# A minibinder against a Bacteroidota S1/P1 nuclease

Target, an S1/P1 nuclease from Bacteroidota: MNKIIISTALLLCSTAVFAWGQIGHRVVGKIAENHLSPKAKLEVQRILGNESIAIASTWMDDVKSDEAYDHTHAWHYTTVPTGKTYEESEKSKEGEVVQKIEDMKELLKNESSSMADKKEALRFLIHLVGDIHQPLHVGNGLDRGGNDYKIKWFYSNSNLHRIWDSELIEGKQLSYTEIVESIDFVTPIKVKEWQGLSAAQWANESATIRETIYPENGLEKIGYEYSYQFWELVQEQLLKGGIRLAGVLNDIFQ

Starting minibinder, 93 residues: MTLIVIVRIKIKNKTRFLVFIRKKNENSPRANFYEFILSEKQFERFVERLEESLPDIRRKDIGNYIFFWAKSYDENIIEEIEEIIEEEEEEEE

Backbone model:
Amino acid sequence: MNKIIISTALLLCSTAVFAWGQIGHRVVGKIAENHLSPKAKLEVQRILGNESIAIASTWMDDVKSDEAYDHTHAWHYTTVPTGKTYEESEKSKEGEVVQKIEDMKELLKNESSSMADKKEALRFLIHLVGDIHQPLHVGNGLDRGGNDYKIKWFYSNSNLHRIWDSELIEGKQLSYTEIVESIDFVTPIKVKEWQGLSAAQWANESATIRETIYPENGLEKIGYEYSYQFWELVQEQLLKGGIRLAGVLNDIFQ
Amino acid sequence: MTLIVIVRIKIKNKTRFLVFIRKKNENSPRANFYEFILSEKQFERFVERLEESLPDIRRKDIGNYIFFWAKSYDENIIEEIEEIIEEEEEEEE
Repeated sequence: MNKIIISTALLLCSTAVFAWGQIGHRVVGKIAENHLSPKAKLEVQRILGNESIAIASTWMDDVKSDEAYDHTHAWHYTTVPTGKTYEESEKSKEGEVVQKIEDMKELLKNESSSMADKKEALRFLIHLVGDIHQPLHVGNGLDRGGNDYKIKWFYSNSNLHRIWDSELIEGKQLSYTEIVESIDFVTPIKVKEWQGLSAAQWANESATIRETIYPENGLEKIGYEYSYQFWELVQEQLLKGGIRLAGVLNDIFQ
Repeated sequence: MTLIVIVRIKIKNKTRFLVFIRKKNENSPRANFYEFILSEKQFERFVERLEESLPDIRRKDIGNYIFFWAKSYDENIIEEIEEIIEEEEEEEE
């Protein structure tokens, strides 16, 4: 009874941590869909078939349990230590989110890529653009993107990475379409500004934002006050991710 | 309390400054967030105005990062940064 129960509990606690949870990724994907050019919309439909961008957005997390994709686990994040730009930072030999965004864009632009390879690349690209806009996916190198920053979410054991991936969003009890309908308002000037930056510069933005989201030292738990403080920033990052994903796809399929 | 994080980067071979501002109300947990990208000239004007208007503001530089913070803030920092952006654009025309 004792050892078996403890081992079972530990296995449940060690399940894979997704980048943005399913809701966040679907928000990014649905916003991108709303901002596609007519040509990009047709090309995405040709590649994904009946699968929406919102549904495709969670596939890269789904395959984490498949050994054939073990080599992609490091692609979800990058490390930009405080004081450095992305460009100055050491890059993982196993890959990281900025390089893999660029790799998937190149694969999708290459007319020699098979349809199967394009579908896989598109699913990666959709997910990875979402990931880079979660500030803790651009880690400082000290706490595994906040996974080592242990803190209670209300009365449950958690960590800062999981709080930003999932618990802030899930705490709103909104569907991804309800979130999209409430936040998908952007001026043409803002679209131009956001779409004018590269993935490397998105990493620099996320590192900058990261410096402002760590709780005050000594707190044992966070909850309603932290959610109230940061909910608008979560929404901004999701909106930015969706608008930028649309810009990338519009450019690829022009 | 106001926290400003500034990161010096290159965009299309030009020096630019990412500015991220968190303004926190004294009597509530509410915070407001603002983002700007400044040219080097705009950055220099902004820092000069910030340091002049808030003599108790603290600054720490770590590599390409600059942190500013102050306990209280009576200046309209967001309006000042927006004015700086508009002024440089008009001068360039």

The site is a mostly helical surface of the target, taking in Gln201 to Thr212 and Glu225 to Lys240, with the loop from Val80 to Thr85 alongside. The binder lays its β-strands across it. Strands 1 and 2 cover the stretch around target Thr208, strand 3 reaches target Phe230 and Leu233, and strands 4 and 5 meet the loop.

All structures and binding changes here are computed from modelled interfaces, not measured.

## V7W + I11V + L18F + P29F

In terms of predicted binding, this variant is a large step backward from the starting design, our first running best. Originally, binder Val7 rests on target Thr208, Ile11 on Gln201, Leu18 on Asn204 and Glu205, and Pro29 on Glu225 and Tyr228. The variant cannot be placed reliably. The added aromatics may crowd the interface, but no single replacement can be blamed.

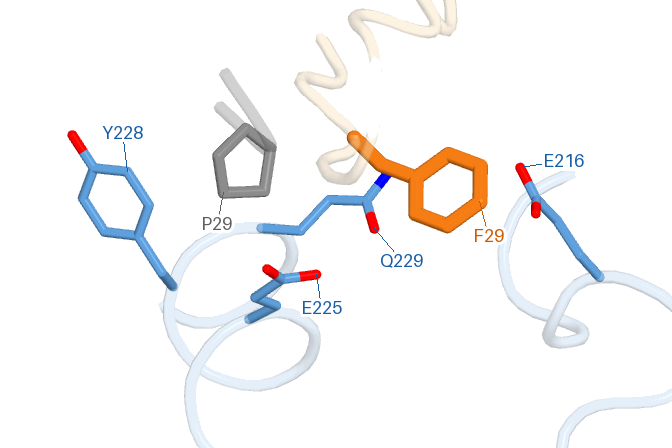
P29F on the earlier pose, with the old side chain gray, the new one orange, and target Glu225, Tyr228 and Gln229 blue. Only one of the repeated predictions is pictured each time, with dashes for its possible hydrogen bonds; the text counts only contacts that most of the models share.

## K10E + L18Y + I62V + F67Y

With these replacements, computed affinity roughly matches the running best, so they are not kept. Binder residue 10 still hydrogen-bonds to target Gln201, a backbone interaction that survives the charge reversal. Binder Tyr18 trades target Asn204 for Thr208, which binder Val7 no longer covers. New hydrogen bonds join binder Tyr67 to target Glu211 and binder Glu35 to target Trp194, while the shorter Val62 only grazes the target loop. Gains and losses may cancel.

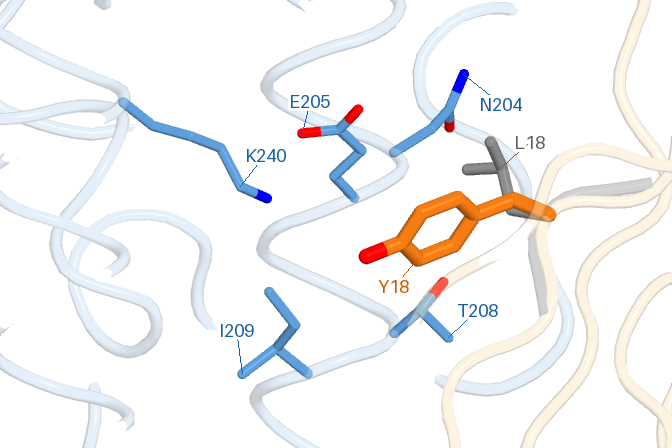
L18Y beside target Asn204, Glu205 and Thr208.

## V7H + F20D

For this binder, V7H + F20D is predicted to hinder binding severely. Binder Phe20, on strand 2, had lain against target Ile209, Thr212 and Leu233. No dependable pose emerges, but a carboxylate would probably be costly to bury on that largely nonpolar patch, and histidine may fit poorly against target Thr208.

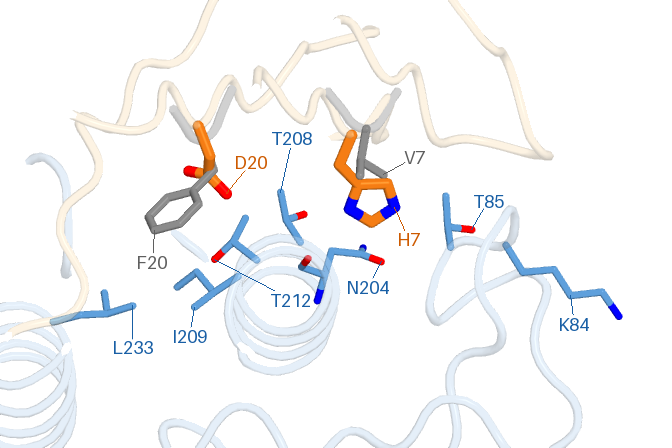
F20D and V7H on the earlier pose, near target Thr208, Ile209, Thr212 and Leu233.

## V7N + F20N + F33Y + N64T

In modelled binding, this set falls far behind the running best, and its placement is uncertain. Asparagines replace nonpolar side chains facing target Thr208 and Ile209, where amides may shed water without finding partners. The other replacements could disturb binder Phe33's packing on target Phe230 and Leu233, and binder Asn64's hydrogen bond to target Glu88.

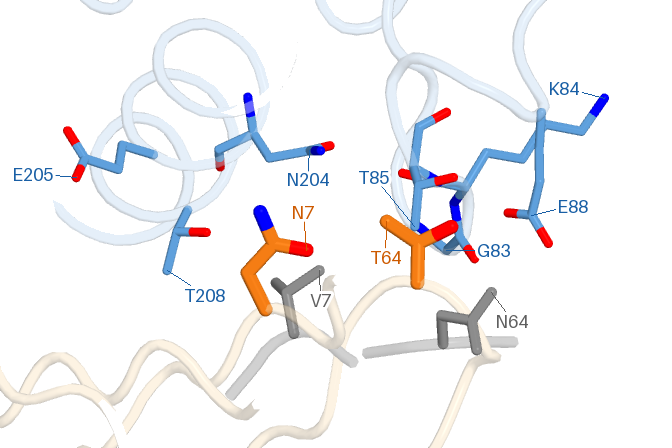
N64T and V7N on the earlier pose, near target Gly83, Thr85, Glu88 and Thr208.

## F20M + G63H

With F20M + G63H, predicted affinity drops sharply, leaving no trustworthy pose. Methionine keeps binder position 20 hydrophobic, so polarity there cannot be the explanation. Binder Gly63 only brushes target Gly83, but its loop may need a backbone conformation that favors glycine. The two effects cannot be separated.

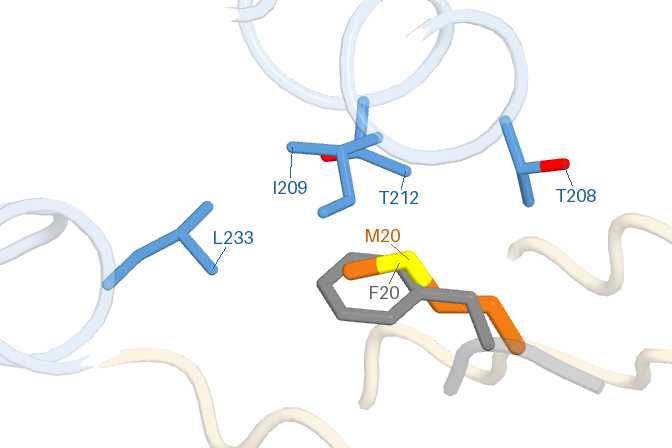
F20M beside target Thr208, Ile209, Thr212 and Leu233.

## V7A + F20V

V7A + F20V helps predicted binding and becomes the running best. Binder Val20 sits on target Thr208 and Ile209, giving up the phenylalanine's reach to Thr212 and Leu233, while Ala7 scarcely meets Thr208. Binder Leu18, Ala31 and Ile62 also lose packing on target Asn204, Gln229 and Gly83, respectively, so the contacts do not explain the gain. Perhaps smaller side chains let the strands settle more comfortably on the helix.

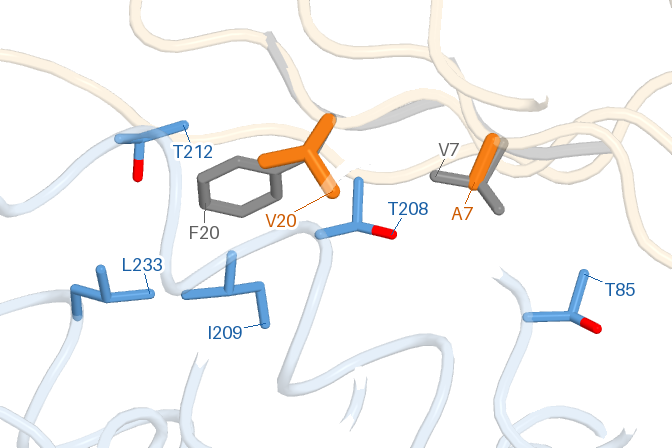
F20V and V7A beside target Thr208, Ile209 and Thr212.

## V5Y + R8N + L18T + F33W

In computed binding, this variant is a large step backward from the new running best. Binder Val5 had fitted against target Thr208 and Glu211, and Phe33 against Phe230 and Leu233; larger rings may not fit in either place. Thr18 could also lose the leucine's contact with target Glu205, whereas binder Arg8 had hardly engaged. Without a reliable pose, these remain guesses.

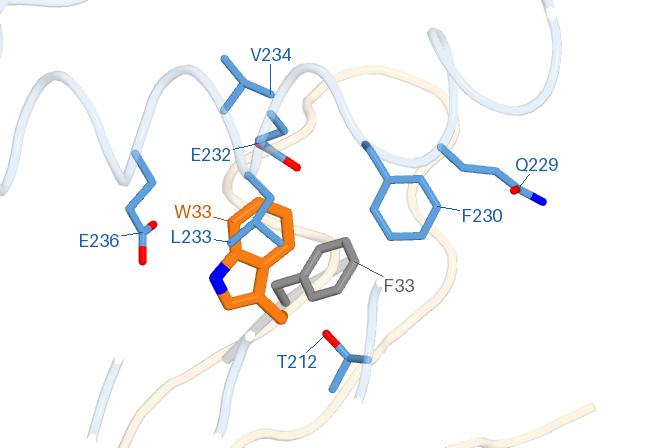
F33W on the earlier pose, near target Phe230, Glu232 and Leu233.

## Y65E + F67Y

With Y65E + F67Y, expected affinity decreases greatly, and no convincing complex forms. Binder Tyr65, on strand 5, had spanned target Thr82, Gly83 and Glu211. Glutamate removes that ring and brings negative charge toward Glu211. It is the likelier culprit, since F67Y appeared earlier in a neutral combination.

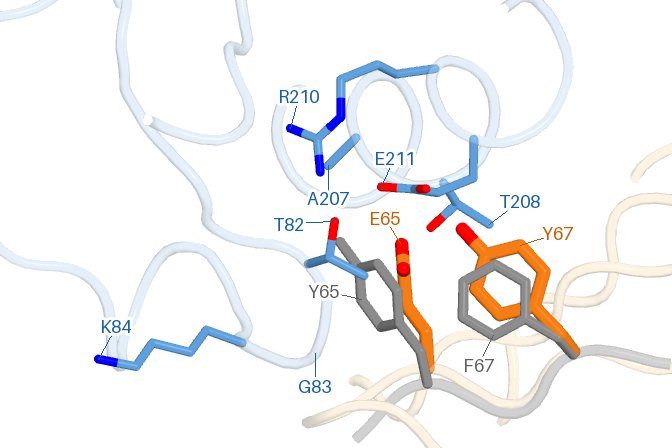
Y65E and F67Y on the earlier pose, near target Thr82, Gly83 and Glu211.

## N25E + A31Y + N32H + N64K

This combination helps modelled binding and is carried forward with V7A + F20V. On strand 3, binder Tyr31 lies against target Gln229 and Phe230, covering surface that alanine could hardly reach. Binder Lys64 keeps the backbone hydrogen bond to target Gly83 and exchanges a hydrogen bond to Glu88 for a salt bridge.

Binder His32 preserves the hydrogen bond to target Glu232, and Glu25 makes no lasting contact. Nearby, binder Phe33 gains a backbone hydrogen bond to target Glu232, and Tyr65 gains packing on target Lys84. Tyr31 and Lys64 are plausible contributors, though neither is tested alone.

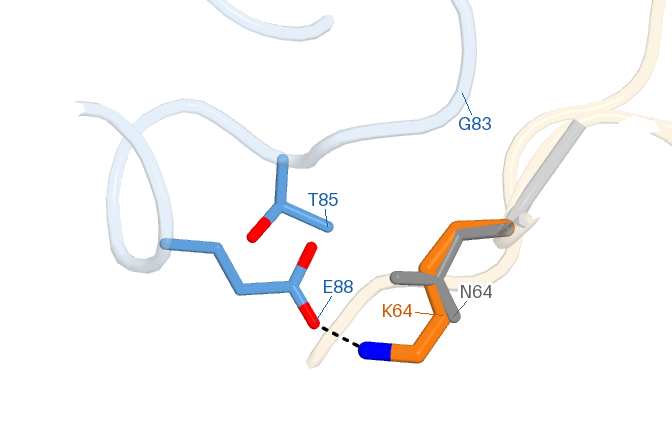
N64K beside target Gly83, Thr85 and Glu88.

## A7L + P29L

In terms of predicted binding, A7L + P29L is a major setback, with no well-defined pose. Leucine adds bulk opposite target Thr208, where room may be limited. Replacing binder Pro29 also frees a constrained loop backbone, possibly disturbing its packing on target Glu225 and Tyr228 and its backbone hydrogen bond to Gln229.

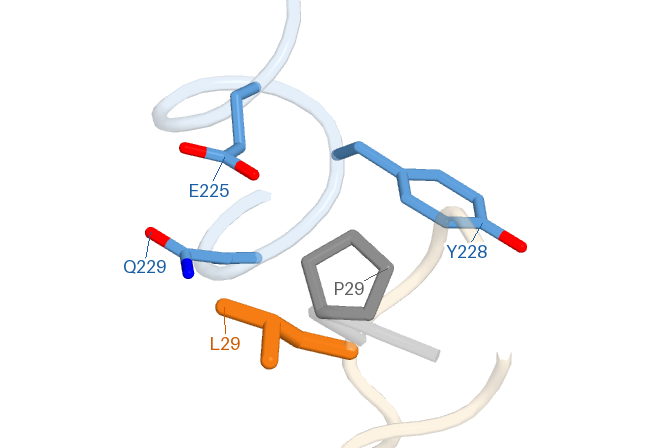
P29L on the earlier pose, near target Glu225, Tyr228 and Gln229.

## V5Q + I6V + R30N + E35V

Computed affinity for this variant falls far below the running best, and its position is unresolved. Val35 cannot keep the salt bridge to target Lys240, Asn30 may lose the arginine's packing on target Tyr228, and Gln5 puts a longer, polar group against target Thr208 and Glu211. Binder Ile6 had no stable contact to lose.

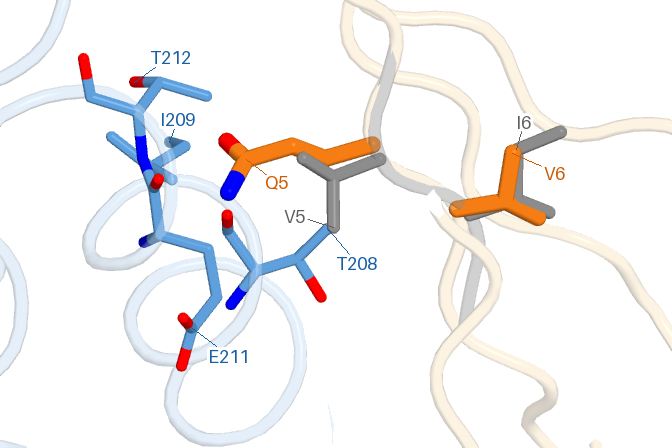
V5Q and I6V on the earlier pose, near target Thr208, Glu211 and Thr212.

## A7Y + I11L + L18W + R30E

These replacements are predicted to hinder binding badly. There is no credible pose to inspect, but tyrosine and tryptophan on neighboring strands may overfill the space above target Glu205 and Thr208. The contacts of binder Ile11 with target Gln201 and binder Arg30 with target Tyr228 could suffer too.

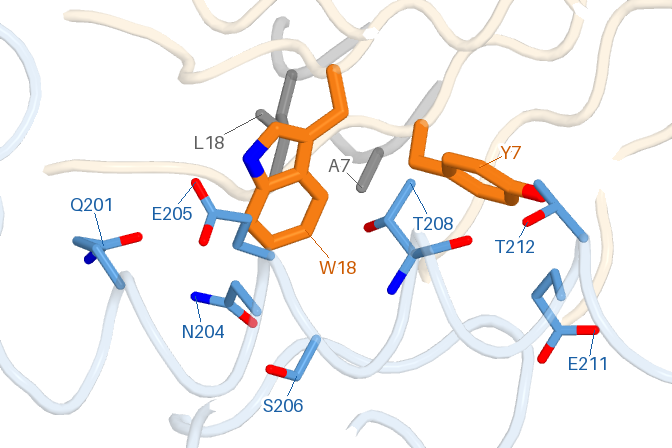
A7Y and L18W on the earlier pose, near target Asn204, Glu205 and Thr208.

## E35T + I62K

In modelled binding, E35T + I62K is neither a clear gain nor a loss, and the running best stands. Binder Glu35 pairs with target Lys240 but also lies close to the like-charged Glu205. Threonine gives up both attraction and repulsion, which may balance. Binder Lys62 rests on target Thr82, as isoleucine did.

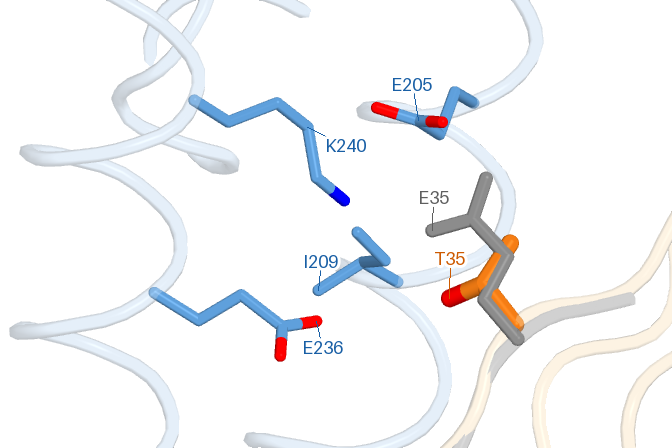
E35T beside target Glu205, Glu236 and Lys240.

## V5I + I11V + Y31W + I62V

With these conservative replacements, predicted affinity decreases relative to the running best. Binder Ile5, Trp31 and Val62 keep their predecessors' partners. Binder Val11 shifts from target Gln201 to Leu197, and binder Tyr65 loses its packing on target Lys84. Those changes may matter, but the contacts offer no decisive explanation.

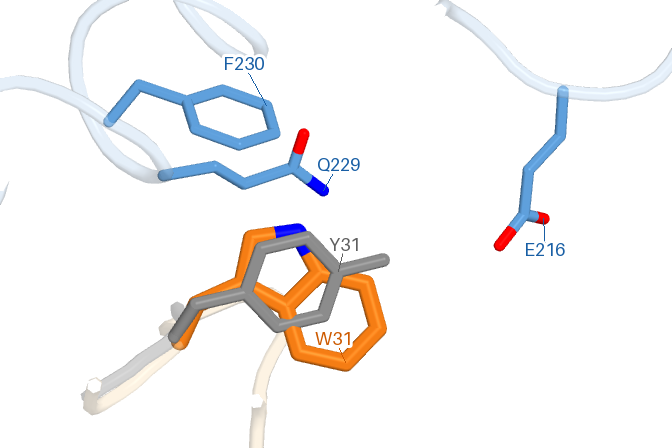
Y31W beside target Glu216, Gln229 and Phe230.

## F33D + I62S

For this binder, F33D + I62S is expected to hinder binding greatly, and the model finds no settled placement. Aspartate removes the ring that covered target Phe230 and Leu233 and puts a negative charge near Glu232, probably a double penalty. Serine also offers target Thr82 less nonpolar surface.

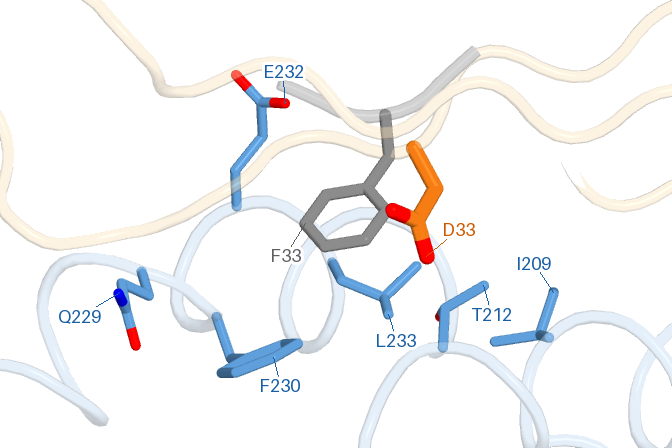
F33D on the earlier pose, near target Phe230, Glu232 and Leu233.

## L3A + I6Q + R8V + G63M

In computed binding, this set is a large step backward. Binder Ala3 no longer reaches target Thr212, and Gln6, Val8 and Met63 offer glancing contact at most. Binder Ile11 and Ile62 lose their packing on target Gln201 and Thr82, and Phe33 loses its backbone hydrogen bond to target Glu232. Such scattered losses suggest that the whole sheet sits less well.

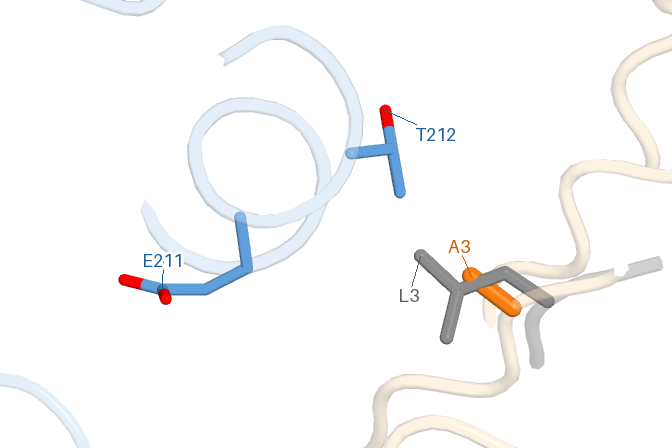
L3A beside target Glu211 and Thr212.

## R30V + Y31L

With R30V + Y31L, predicted affinity falls steeply, and the binder cannot be placed with confidence. Binder Arg30 and Tyr31 had covered target Tyr228, Gln229 and Phe230. Shorter aliphatic side chains probably match this aromatic-rich surface less well than a long arginine and a flat ring.

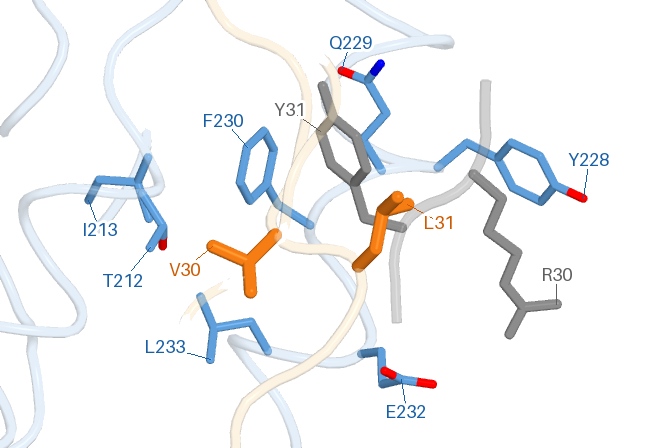
R30V and Y31L on the earlier pose, near target Tyr228, Gln229 and Phe230.

## V7A + F20V + N25E + A31Y + N32H + N64K

The best design overall carries these replacements, with better predicted binding than the start and a confidently modelled interface.

Final sequence: MTLIVIARIKIKNKTRFLVVIRKKEENSPRYHFYEFILSEKQFERFVERLEESLPDIRRKDIGKYIFFWAKSYDENIIEEIEEIIEEEEEEEE

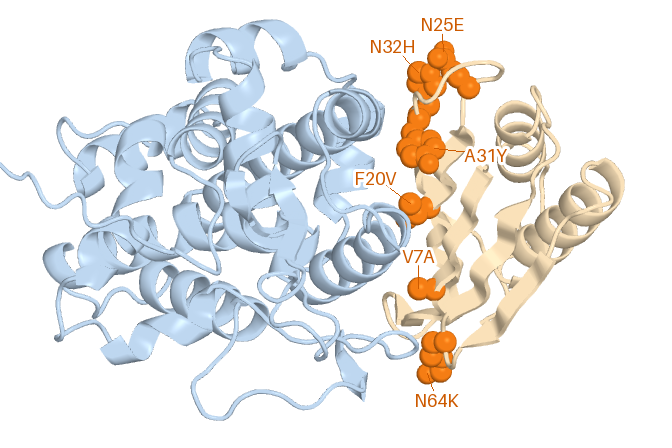
The final complex, with the target pale blue, the binder pale orange, and side chains that differ from the start as orange spheres.

## What this target wants from a binder

Over target Thr208 and Ile209, the predictions favor compact, nonpolar binder residues: Val5, Ala7 and Val20, with Leu3 reaching target Thr212. Aromatics are favored on either side, with binder Tyr31 and Phe33 around target Phe230, and binder Tyr65 and Phe67 between target Thr82 and Glu211. Binder Pro29 and Arg30 cover target Tyr228, while Lys64 pairs with target Glu88 and His32 with target Glu232. Binder positions 35 and 62 appear more tolerant.

The predictions disfavor variants with bulky residues at binder position 7, polar ones at 20, acids in place of the rings at 33 and 65, or replacements of Pro29, Arg30 or Gly63. Because every variant combines replacements, these preferences are inferences from combinations.